# Changing an antibody against a bacterial secondary thiamine-phosphate synthase enzyme

Target enzyme: MEYLLKTKQEQEFIDITALVRETVRKNNVKDGMAVIFIPHTTAGVTINENADPDVVEDILAGLNKAFPRQNGYLHIEGNSHAHIKASLMGSSCNVIIENRELKLGTWQGIYFCEFDGPRNRKVYIKVFRYI

Starting antibody Fv: VH: EVKLEESGGGLVQPGGSMKLSCAASGFTFKSRSMDWVRQSPEKGLEWVAEIDDPRAGGAIHYAESVKGRFTVSRDDSKSSVYLQMNSLRAEDTGIYYCSGANELYWGQGTLVTVSA VL: QVVLTQSPGIMSASPGEKVTITCSASSSVFNYYWFQQKPGTSPKLWIYSTSKLASGVPARFRGSGSGTSYSLTISRMEAEDAATYYCQQLQSYPLTFGGGTKLEIK

The predicted pose of the binder on its target:
């Protein structure tokens, strides 16, 4: 399943947990796995706390301190920090499905991570059932 | 400072043609999608067309009401987006806005009037 | 095509009143966007990703909703809030706007 996300900020995390749950529901999967794939080099996906919005702000602050926009990078687009941050998040995650539910911990949400927005972004969500 | 400036609007007869231009500055134009949105008293805001970053594949999409009659294009060297409008109808009358970076930035609009 | 229906089309509110504008979709939408437009000006992004306020938007504004039902709420109406508000979906082409809600001050 391919989804369009239109991002509005240079850097932002978008909680896509509801989108993944909807995809699982539409596929009527009781037990299996959801795979989330980000086909971009300057955006990624991660699982982290979605209960306190300060967690996301602190993650972005920490990443910006470690990987500032200027650092003698060679890439002529000037967005090497976004490539690094996307690489650190990773381009995919897997979530176990059990009894039609995502097996997320109490505080866990699935985040689409934008590092070079605003842009049109794609998210692939594939659901596999256990045989 | 972000600026989007539309031009090329005016009065045109039904069946006629017109080309709108939008000049952009103050943001990284080549890496962002650009849209045309129109507004009329009867229909309010209506999305018209989008052209994406060429480096992301340059996807183009149109509203059904304009498909086959309108053509969106861009020239990244001039930070400009264009809307070629052919076979114009009275229903195409309205203010045409250029918008950029996923409707984050908007121009002031240019009026298009299609009337006999 | 996802059709967005706004309600009400026109409303008035006194200073200090709570205002709620609704937007319903013909099919489920993940995220909603709201624009404010004053006469003689272009639209401004007001609320994005359902509940996030755009830069410079007063904290009295709130966005909420899910699925096919979304709303914009003003906790206490102020004269400067008089405008037309449009909802938008960006999930599928064609991109679509609601018909607008004209909010007037009493």
């Amino acid at each position: 399943m391919e989804y369009l996300l239109k991002t509005k900020q240079e850097q932002e995390f978008i909680d896509i947990t509801a989108l993944v749950r909807e995809t699982v529901r539409k596929n009527n999967v009781k037990d299996g796995m959801a795979v989330i794939f980000i086909p971009h080099t300057t955006a990624g996906v991660t699982i982290n706390e979605n209960a306190d919005p300060d967690v996301v702000e602190d993650i972005l602050a920490g990443l910006n301190k470690a990987f500032p926009r200027q650092n003698g990078y060679l890439h002529i687009e000037g967005n090497s920090h976004a490539h690094i941050k996307a690489s650190l998040m990773g381009s995919s995650c897997n979530v176990i499905i059990e009894n039609r539910e995502l097996k997320l911990g109490t505080w866990q949400g699935i985040y689409f991570c934008e590092f070079d927005g605003p842009r049109n972004r794609k998210v692939y969500i594939k659901v596999f059932r256990y045989i | 400072e972000v600026k989007l400036e539309e031009s090329g609007g005016g009065l045109v007869q039904p069946g006629g043609s017109m080309k709108l231009s939008c000049a952009a500055s103050g943001f990284t134009f080549k890496s962002r999608s650009m849209d045309w949105v129109r507004q009329s008293p009867e229909k309010g805001l209506e999305w018209v067309a989008e052209i994406d970053d060429p480096r992301a594949g340059g996807a183009i999409h149109y509203a059904e009401s304009v498909k086959g009659r309108f053509t969106v294009s861009r020239d990244d060297s001039k930070s400009s987006v264009y809307l070629q409008m052919n076979s114009l109808r009275a229903e195409d009358t309205g203010i045409y806005y250029c918008s950029g970076a996923n409707e984050l930035y908007w121009g002031q609009g240019t009026l298009v009037t299609v009337s006999a | 095509q996802v059709v967005l229906t706004q309600s009400p089309g026109i409303m008035s509110a006194s200073p200090g009143e709570k205002v709620t504008i609704t937007c319903s979709a013909s099919s489920s939408v993940f995220n909603y966007y709201w624009f404010q437009q004053k006469p003689g000006t272009s639209p401004k992004l007001w609320i994005y990703s359902t509940s996030k306020l755009a830069s410079g938007v007063p904290a009295r504004f709130r966005g909420s909703g899910s699925g096919t039902s979304y709303s914009l709420t003003i906790s206490r109406m102020e004269a400067e809030d008089a405008a037309t508000y449009y909802c938008q979906q960006l999930q599928s082409y064609p991109l679509t706007f609601g018909g607008g809600t004209k909010l007037e001050i009493k």

The site combines a strand and loop running from target L4 to Q9, the neighbouring stretch from E12 to E22, the D116–N120 segment, and E77. Residues are numbered sequentially along each chain, not by an antibody scheme. All structures and binding effects here come from computation, not experiment. Each round modifies the current lead, initially the starting antibody.

## Round 1: heavy-chain K30N

Heavy-chain K30, in CDR-H1, has no steady target contact. Which should bind more strongly, K30N or the current lead?

Result: Neither; they are predicted to be equivalent, so the lead stays. Asparagine also makes no lasting contact, which probably explains the tie.

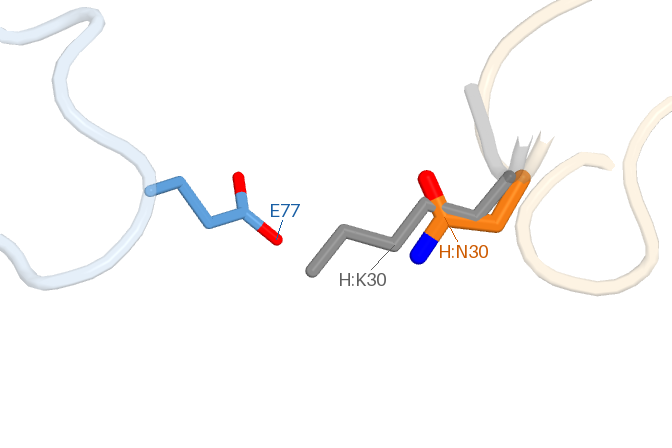
Heavy-chain K30N and target E77, with the old side chain gray, the new one orange and target residues blue. Throughout, dashed lines are the polar contacts of just the one model drawn; the text follows the consensus of the predictions, so the two can differ.

## Round 2: light-chain F30K

Light-chain F30, in CDR-L1, rests against target L5, I14, I16 and L19. How does F30K stack up against the current lead?

Result: Far behind in predicted binding. Lysine finds no stable contact, and heavy-chain R32 stops packing against target P118. A flexible, charged side chain is probably a poor replacement for a ring covering a hydrophobic patch.

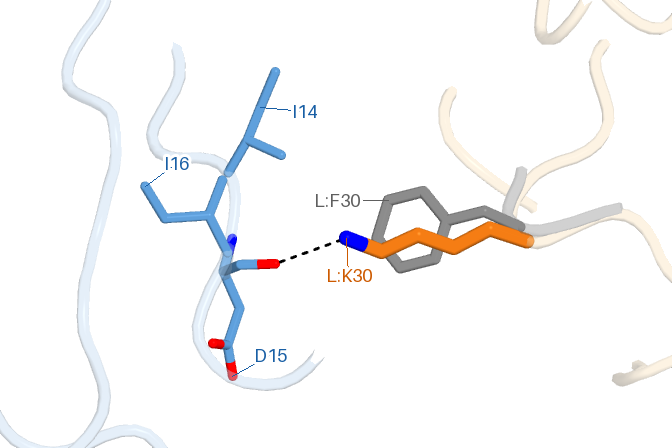
Light-chain F30K with target I14, D15 and I16, the old binder overlaid on the new pose.

## Round 3: light-chain L95R

Light-chain L95, in CDR-L3, lies against target K6. Is L95R predicted to bind more strongly?

Result: No, more weakly. Arginine still touches K6 but brings positive charge close to it. That repulsion likely outweighs new bonds from heavy-chain E103 to target K8 and light-chain S49 to target E12.

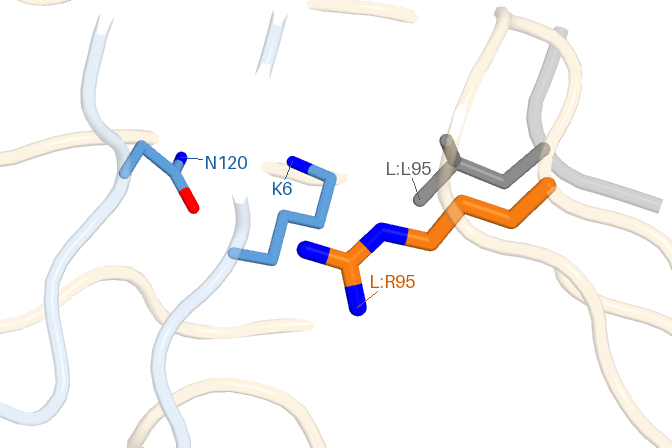
Light-chain L95R with target K6 and N120.

## Round 4: heavy-chain K30Q + light-chain F30Y + Y33F + L90F

Heavy-chain K30 has no steady partner. Light-chain F30 covers the hydrophobic patch, Y33 (CDR-L1) touches target K8, and L90 (CDR-L3) touches target K6. Which ranks higher, this variant or the current lead?

Result: The lead is predicted to bind more strongly. Heavy-chain Q30 stays unengaged and the new phenylalanines keep their lysine contacts, but light-chain Y30 holds only target L19, and light-chain Y93 loses its hydrogen bond to K6. Poorer coverage of the patch may contribute, though no change is isolated.

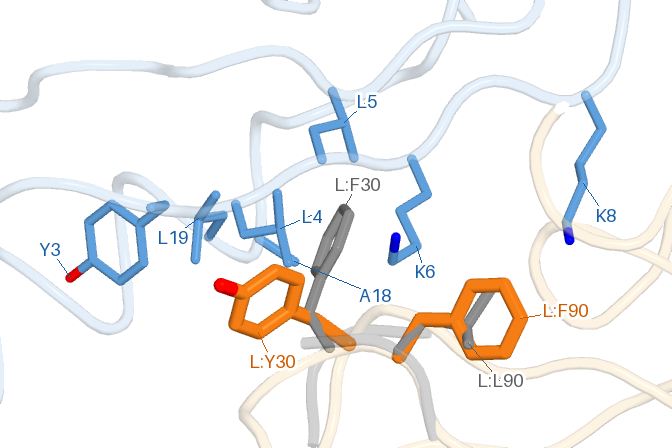
Light-chain F30Y + L90F with target Y3–K6, K8, A18 and L19.

## Round 5: heavy-chain N102D

Heavy-chain N102, in CDR-H3, touches target K6 and hydrogen-bonds to N120 and the backbone of T7 and R119, while its own backbone bonds to K8. How does N102D compare with the current lead?

Result: It falls behind in predicted binding. Aspartate gains a salt bridge to K6 but loses the bonds to T7, R119 and N120. Unlike asparagine, its side chain cannot donate hydrogen bonds, and the added charge apparently does not compensate.

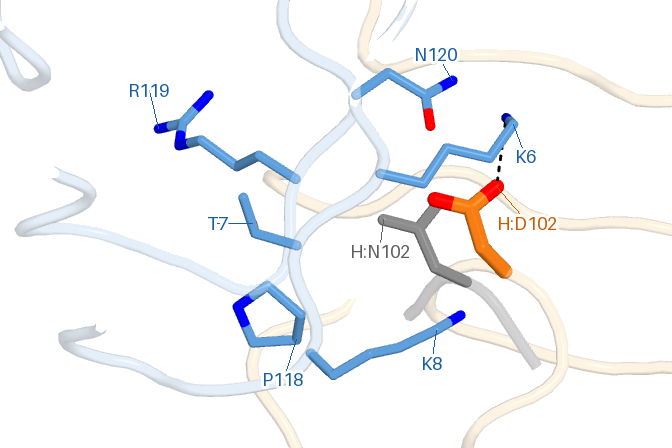
Heavy-chain N102D with target K6–K8 and P118–N120.

## Round 6: light-chain N31G + Y93L

Light-chain N31 (CDR-L1) grazes target I14. Light-chain Y93 (CDR-L3) leans on target L4 and hydrogen-bonds to K6. Is this variant expected to bind more strongly?

Result: No, it is predicted to be much weaker, despite some new polar contacts elsewhere. Neither replacement keeps hold of the target. Losing tyrosine's ring and hydroxyl is a plausible cause, but glycine may also loosen CDR-L1.

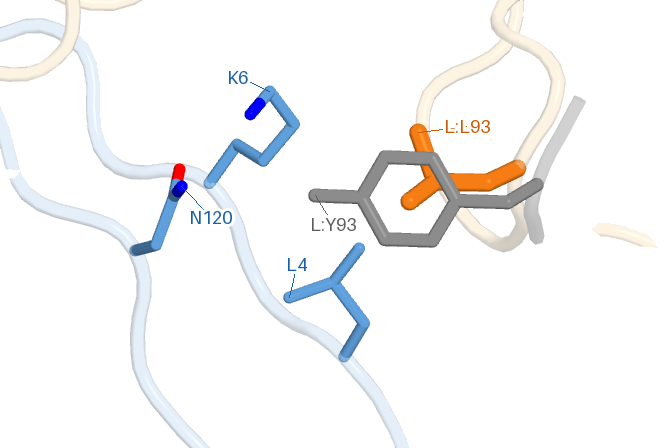
Light-chain Y93L with target L4, K6 and N120.

## Round 7: heavy-chain R55E + L104F + light-chain Y33T + K52E

Heavy-chain R55 (CDR-H2) pairs with target E77, and L104 (CDR-H3) brushes target K8 and P118. Light-chain Y33 lies against K8, while K52 (CDR-L2) bonds to target E12 and the F13 backbone. Which binds more strongly in the model, variant or lead?

Result: The current lead. Heavy-chain E55 switches to target R119 and heavy-chain E103 pairs with K8, but heavy-chain F104 and light-chain T33 only skim K8, and light-chain E52 loses contact. The missing ring and the charge reversal near E12 are both suspects.

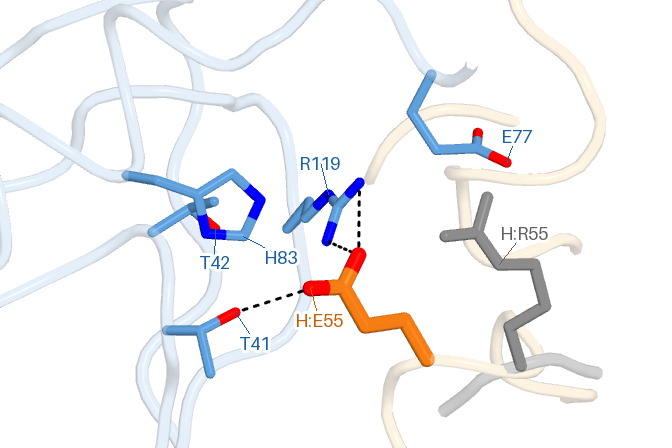
Heavy-chain R55E with target T41, T42, E77, H83 and R119.

## Round 8: heavy-chain R32V + N102Y

Heavy-chain R32 (CDR-H1) packs against target P118 and hydrogen-bonds to the G117 and P118 backbone, close to positively charged R119. Heavy-chain N102 links target K6–K8 with R119 and N120. Where does this variant stand against the current lead?

Result: Far behind in predicted binding. The model cannot place the antibody reliably, so new contacts cannot be read. Replacing both backbone-binding side chains may remove what positions the heavy chain.

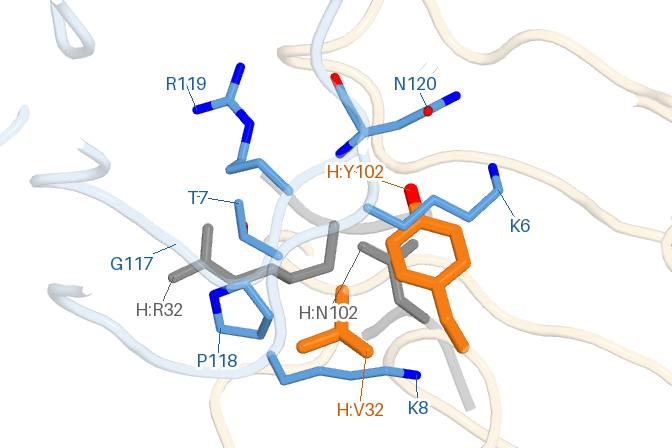
Heavy-chain N102Y + R32V with target K6–K8 and G117–N120.

## Round 9: light-chain L90E

Light-chain L90 packs against target K6. Is L90E predicted to bind more strongly?

Result: Yes, and it becomes the current lead. Glutamate keeps the K6 contact and adds a salt bridge to target K8, as does heavy-chain E103. It likely suits these lysines because its methylene groups preserve packing while its carboxylate complements their charge.

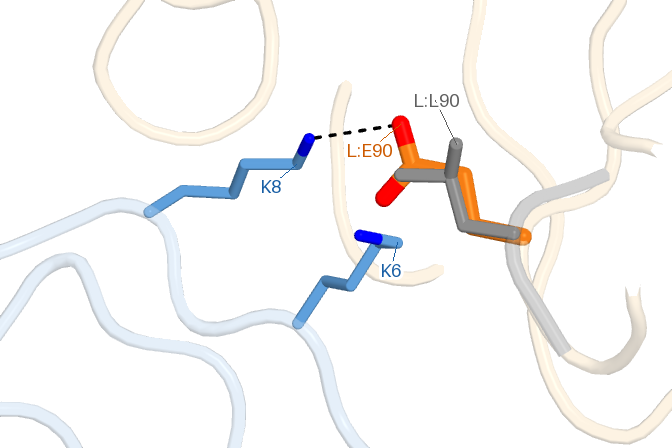
Light-chain L90E with target K6 and K8.

## Round 10: heavy-chain S33P + L104V

Heavy-chain S33 (CDR-H1) just reaches target N120, and L104 brushes target K8 and P118. Which ranks higher, this variant or the current lead?

Result: The variant is predicted to be stronger, and both changes carry forward. Proline packs against N120 and valine against K8. Heavy-chain R32, D52 and N102 gain hydrogen bonds to the target D116 backbone, N120 and K6, respectively. Proline may stiffen the loop and valine may fit more snugly, but their contributions cannot be separated.

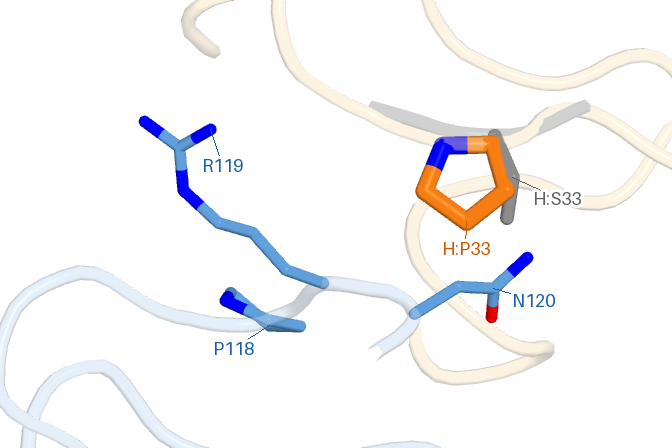
Heavy-chain S33P with target P118, R119 and N120.

## Round 11: heavy-chain D53E + light-chain N31Y + Y32M + A54M

In the current lead, heavy-chain D53 (CDR-H2) only grazes target R119, as light-chain N31 does target I14. Light-chain Y32 (CDR-L1) and A54 (CDR-L2) have no steady contacts. How does this variant stack up?

Result: Ahead in predicted binding, making it the current lead. The longer heavy-chain E53 forms a salt bridge with R119, and the heavy-chain S31 backbone bonds there too. Light-chain Y31 covers target I14 and L19 and hydrogen-bonds to the D15 backbone, while light-chain F30 shifts from L5 and I14 toward E22. Light-chain M32 stays unengaged, M54 skims target Q9, and heavy-chain N102 loses its K6 hydrogen bond. The tyrosine and glutamate are plausible contributors, though neither is tested alone.

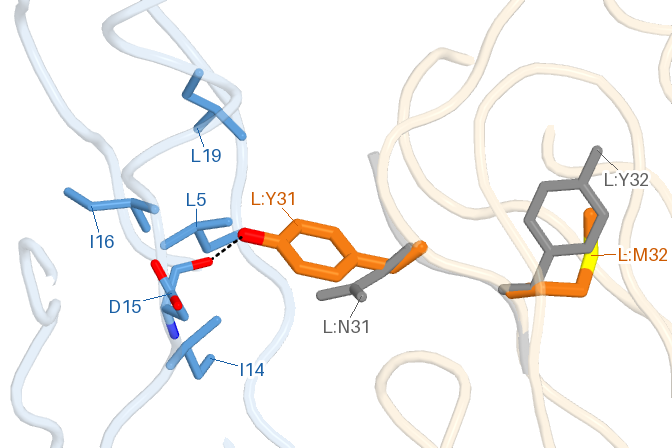
Light-chain N31Y + Y32M with target L5, I14–I16 and L19.

## Round 12: heavy-chain R32Q + P33G + light-chain F30L + Y48D

Heavy-chain R32 grips target G117 and P118, and P33 meets N120. Light-chain F30 now covers target A18, L19 and E22, while framework Y48 packs against target K8 and Q9 and hydrogen-bonds to Q9. Is the variant predicted to bind more strongly?

Result: No, more weakly. Glutamine keeps only the P118 backbone bond, glycine loses N120, and leucine misses E22. Aspartate retains the K8 contact and Q9 bond but sits near negatively charged target E12. Heavy-chain E50 and D52 also lose contacts with N120. Thinner packing and repulsion may share the blame.

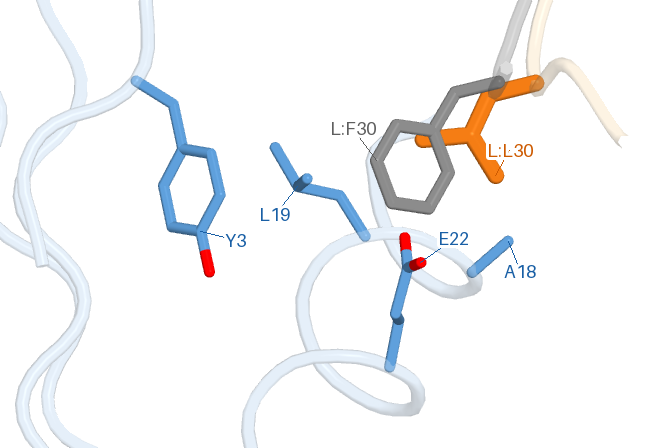
Light-chain F30L with target Y3, A18, L19 and E22.

## Round 13: heavy-chain E50H + N102Q

Heavy-chain E50 (CDR-H2) forms a salt bridge with target K6 and a hydrogen bond with N120. Heavy-chain N102 packs against target K6 and K8 and bonds to T7, K8 and R119. Which should bind more strongly, variant or lead?

Result: The current lead is predicted to be stronger. Histidine keeps the N120 bond but loses the salt bridge. Glutamine touches more of the target and bonds to N120, yet loses the T7 backbone bond, and neighbouring contacts rearrange. Either loss could matter; broader contact need not mean a better fit.

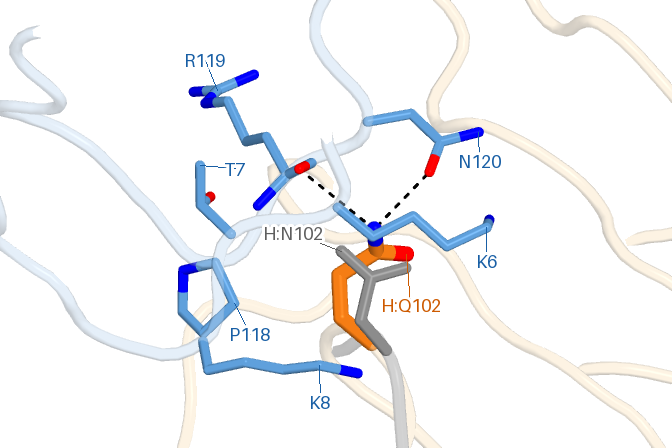
Heavy-chain N102Q with target K6–K8 and P118–N120.

## Round 14: heavy-chain K30R

In the current lead, heavy-chain K30 forms a salt bridge with target E77. How does K30R compare?

Result: Roughly level in predicted binding, so lysine stays. Arginine only brushes E77, suggesting that this salt bridge adds little.

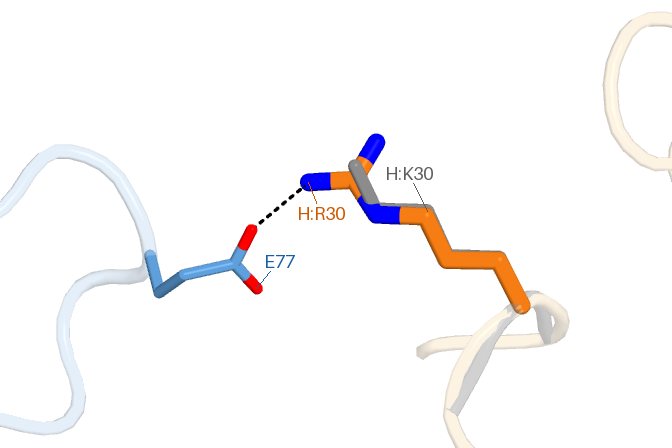
Heavy-chain K30R with target E77.

## Round 15: light-chain L95E

Light-chain L95 still rests against target K6. Is L95E predicted to bind more strongly?

Result: No, it appears comparable, and the lead stays. Glutamate trades packing for a salt bridge with K6, while the heavy-chain S31 bond to target R119 disappears. With acidic partners already around K6, another may offer little, although it avoids the repulsion suspected for arginine.

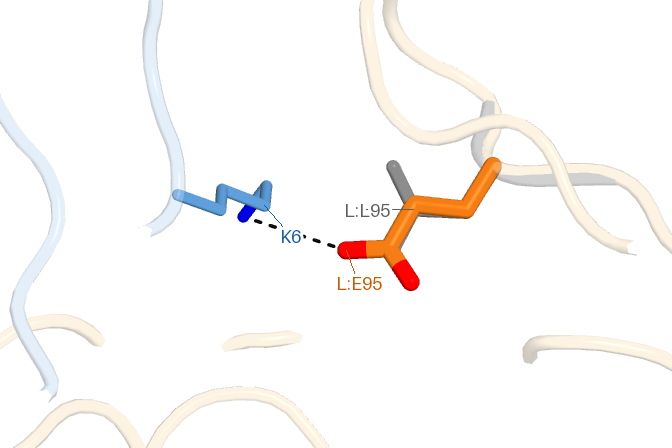
Light-chain L95E with target K6.

## Round 16: heavy-chain R55F

Heavy-chain R55 forms a salt bridge with target E77. Which ranks higher, R55F or the current lead?

Result: Neither; predicted binding is about equal, and arginine stays. Phenylalanine has no steady contact, and the heavy-chain S31 bond to target R119 is lost. Again, pairing with E77 seems dispensable.

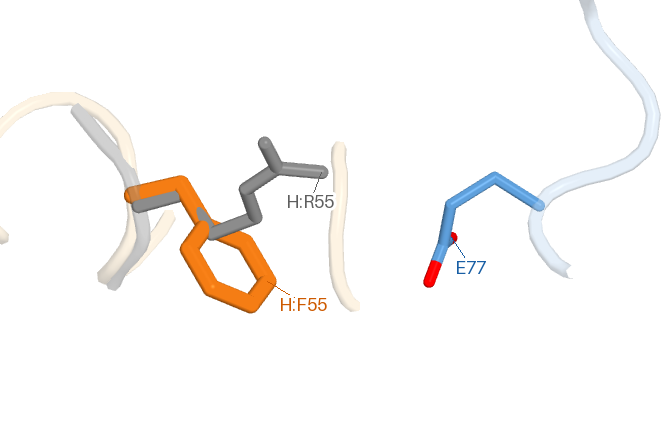
Heavy-chain R55F with target E77.

## What this target wants

The best design comes from round 11 and carries heavy-chain S33P + D53E + L104V and light-chain N31Y + Y32M + A54M + L90E. It is predicted to bind far more strongly than the start, with a confidently modelled interface.

Final sequence: VH: EVKLEESGGGLVQPGGSMKLSCAASGFTFKSRPMDWVRQSPEKGLEWVAEIDEPRAGGAIHYAESVKGRFTVSRDDSKSSVYLQMNSLRAEDTGIYYCSGANEVYWGQGTLVTVSA VL: QVVLTQSPGIMSASPGEKVTITCSASSSVFYMYWFQQKPGTSPKLWIYSTSKLMSGVPARFRGSGSGTSYSLTISRMEAEDAATYYCQQEQSYPLTFGGGTKLEIK

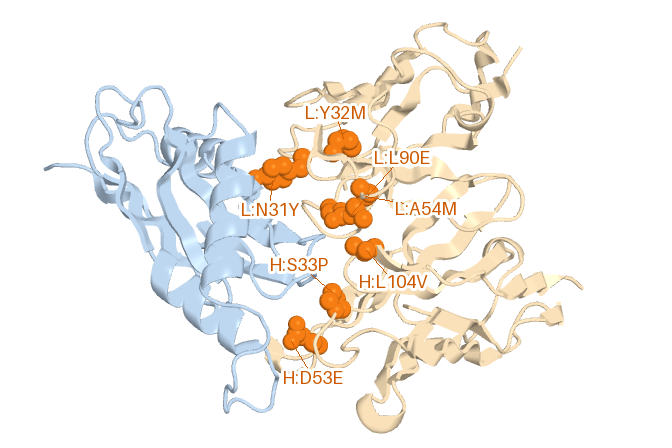
The final complex, with the target pale blue, the binder pale orange and side chains that differ from the start as orange spheres.

Around target K6 and K8, the predictions favor acidic side chains backed by packing. Light-chain E90 is the only individually demonstrated gain. It works alongside heavy-chain E50, E103 and V104 and light-chain Y33, Y48 and Y93.

On the hydrophobic patch around target I14 and L19, they favor aromatic rings, with light-chain F30 and Y31 providing the cover. Nearby, light-chain K52 complements target E12.

Along target G117–N120, they favor hydrogen-bond donors at heavy-chain R32 and N102, a compact P33 against N120, and an E53 long enough to reach R119. Apart from N102, support for these choices comes from combined changes.

The predictions argue against lysine on the hydrophobic patch, arginine beside target K6, and trading the heavy-chain N102 amide for an acid. Less certainly, they also disfavor acids near target E12. Salt bridges alone are an unreliable guide: adding one at light-chain 95, or dropping either link to target E77, leaves predicted binding about the same.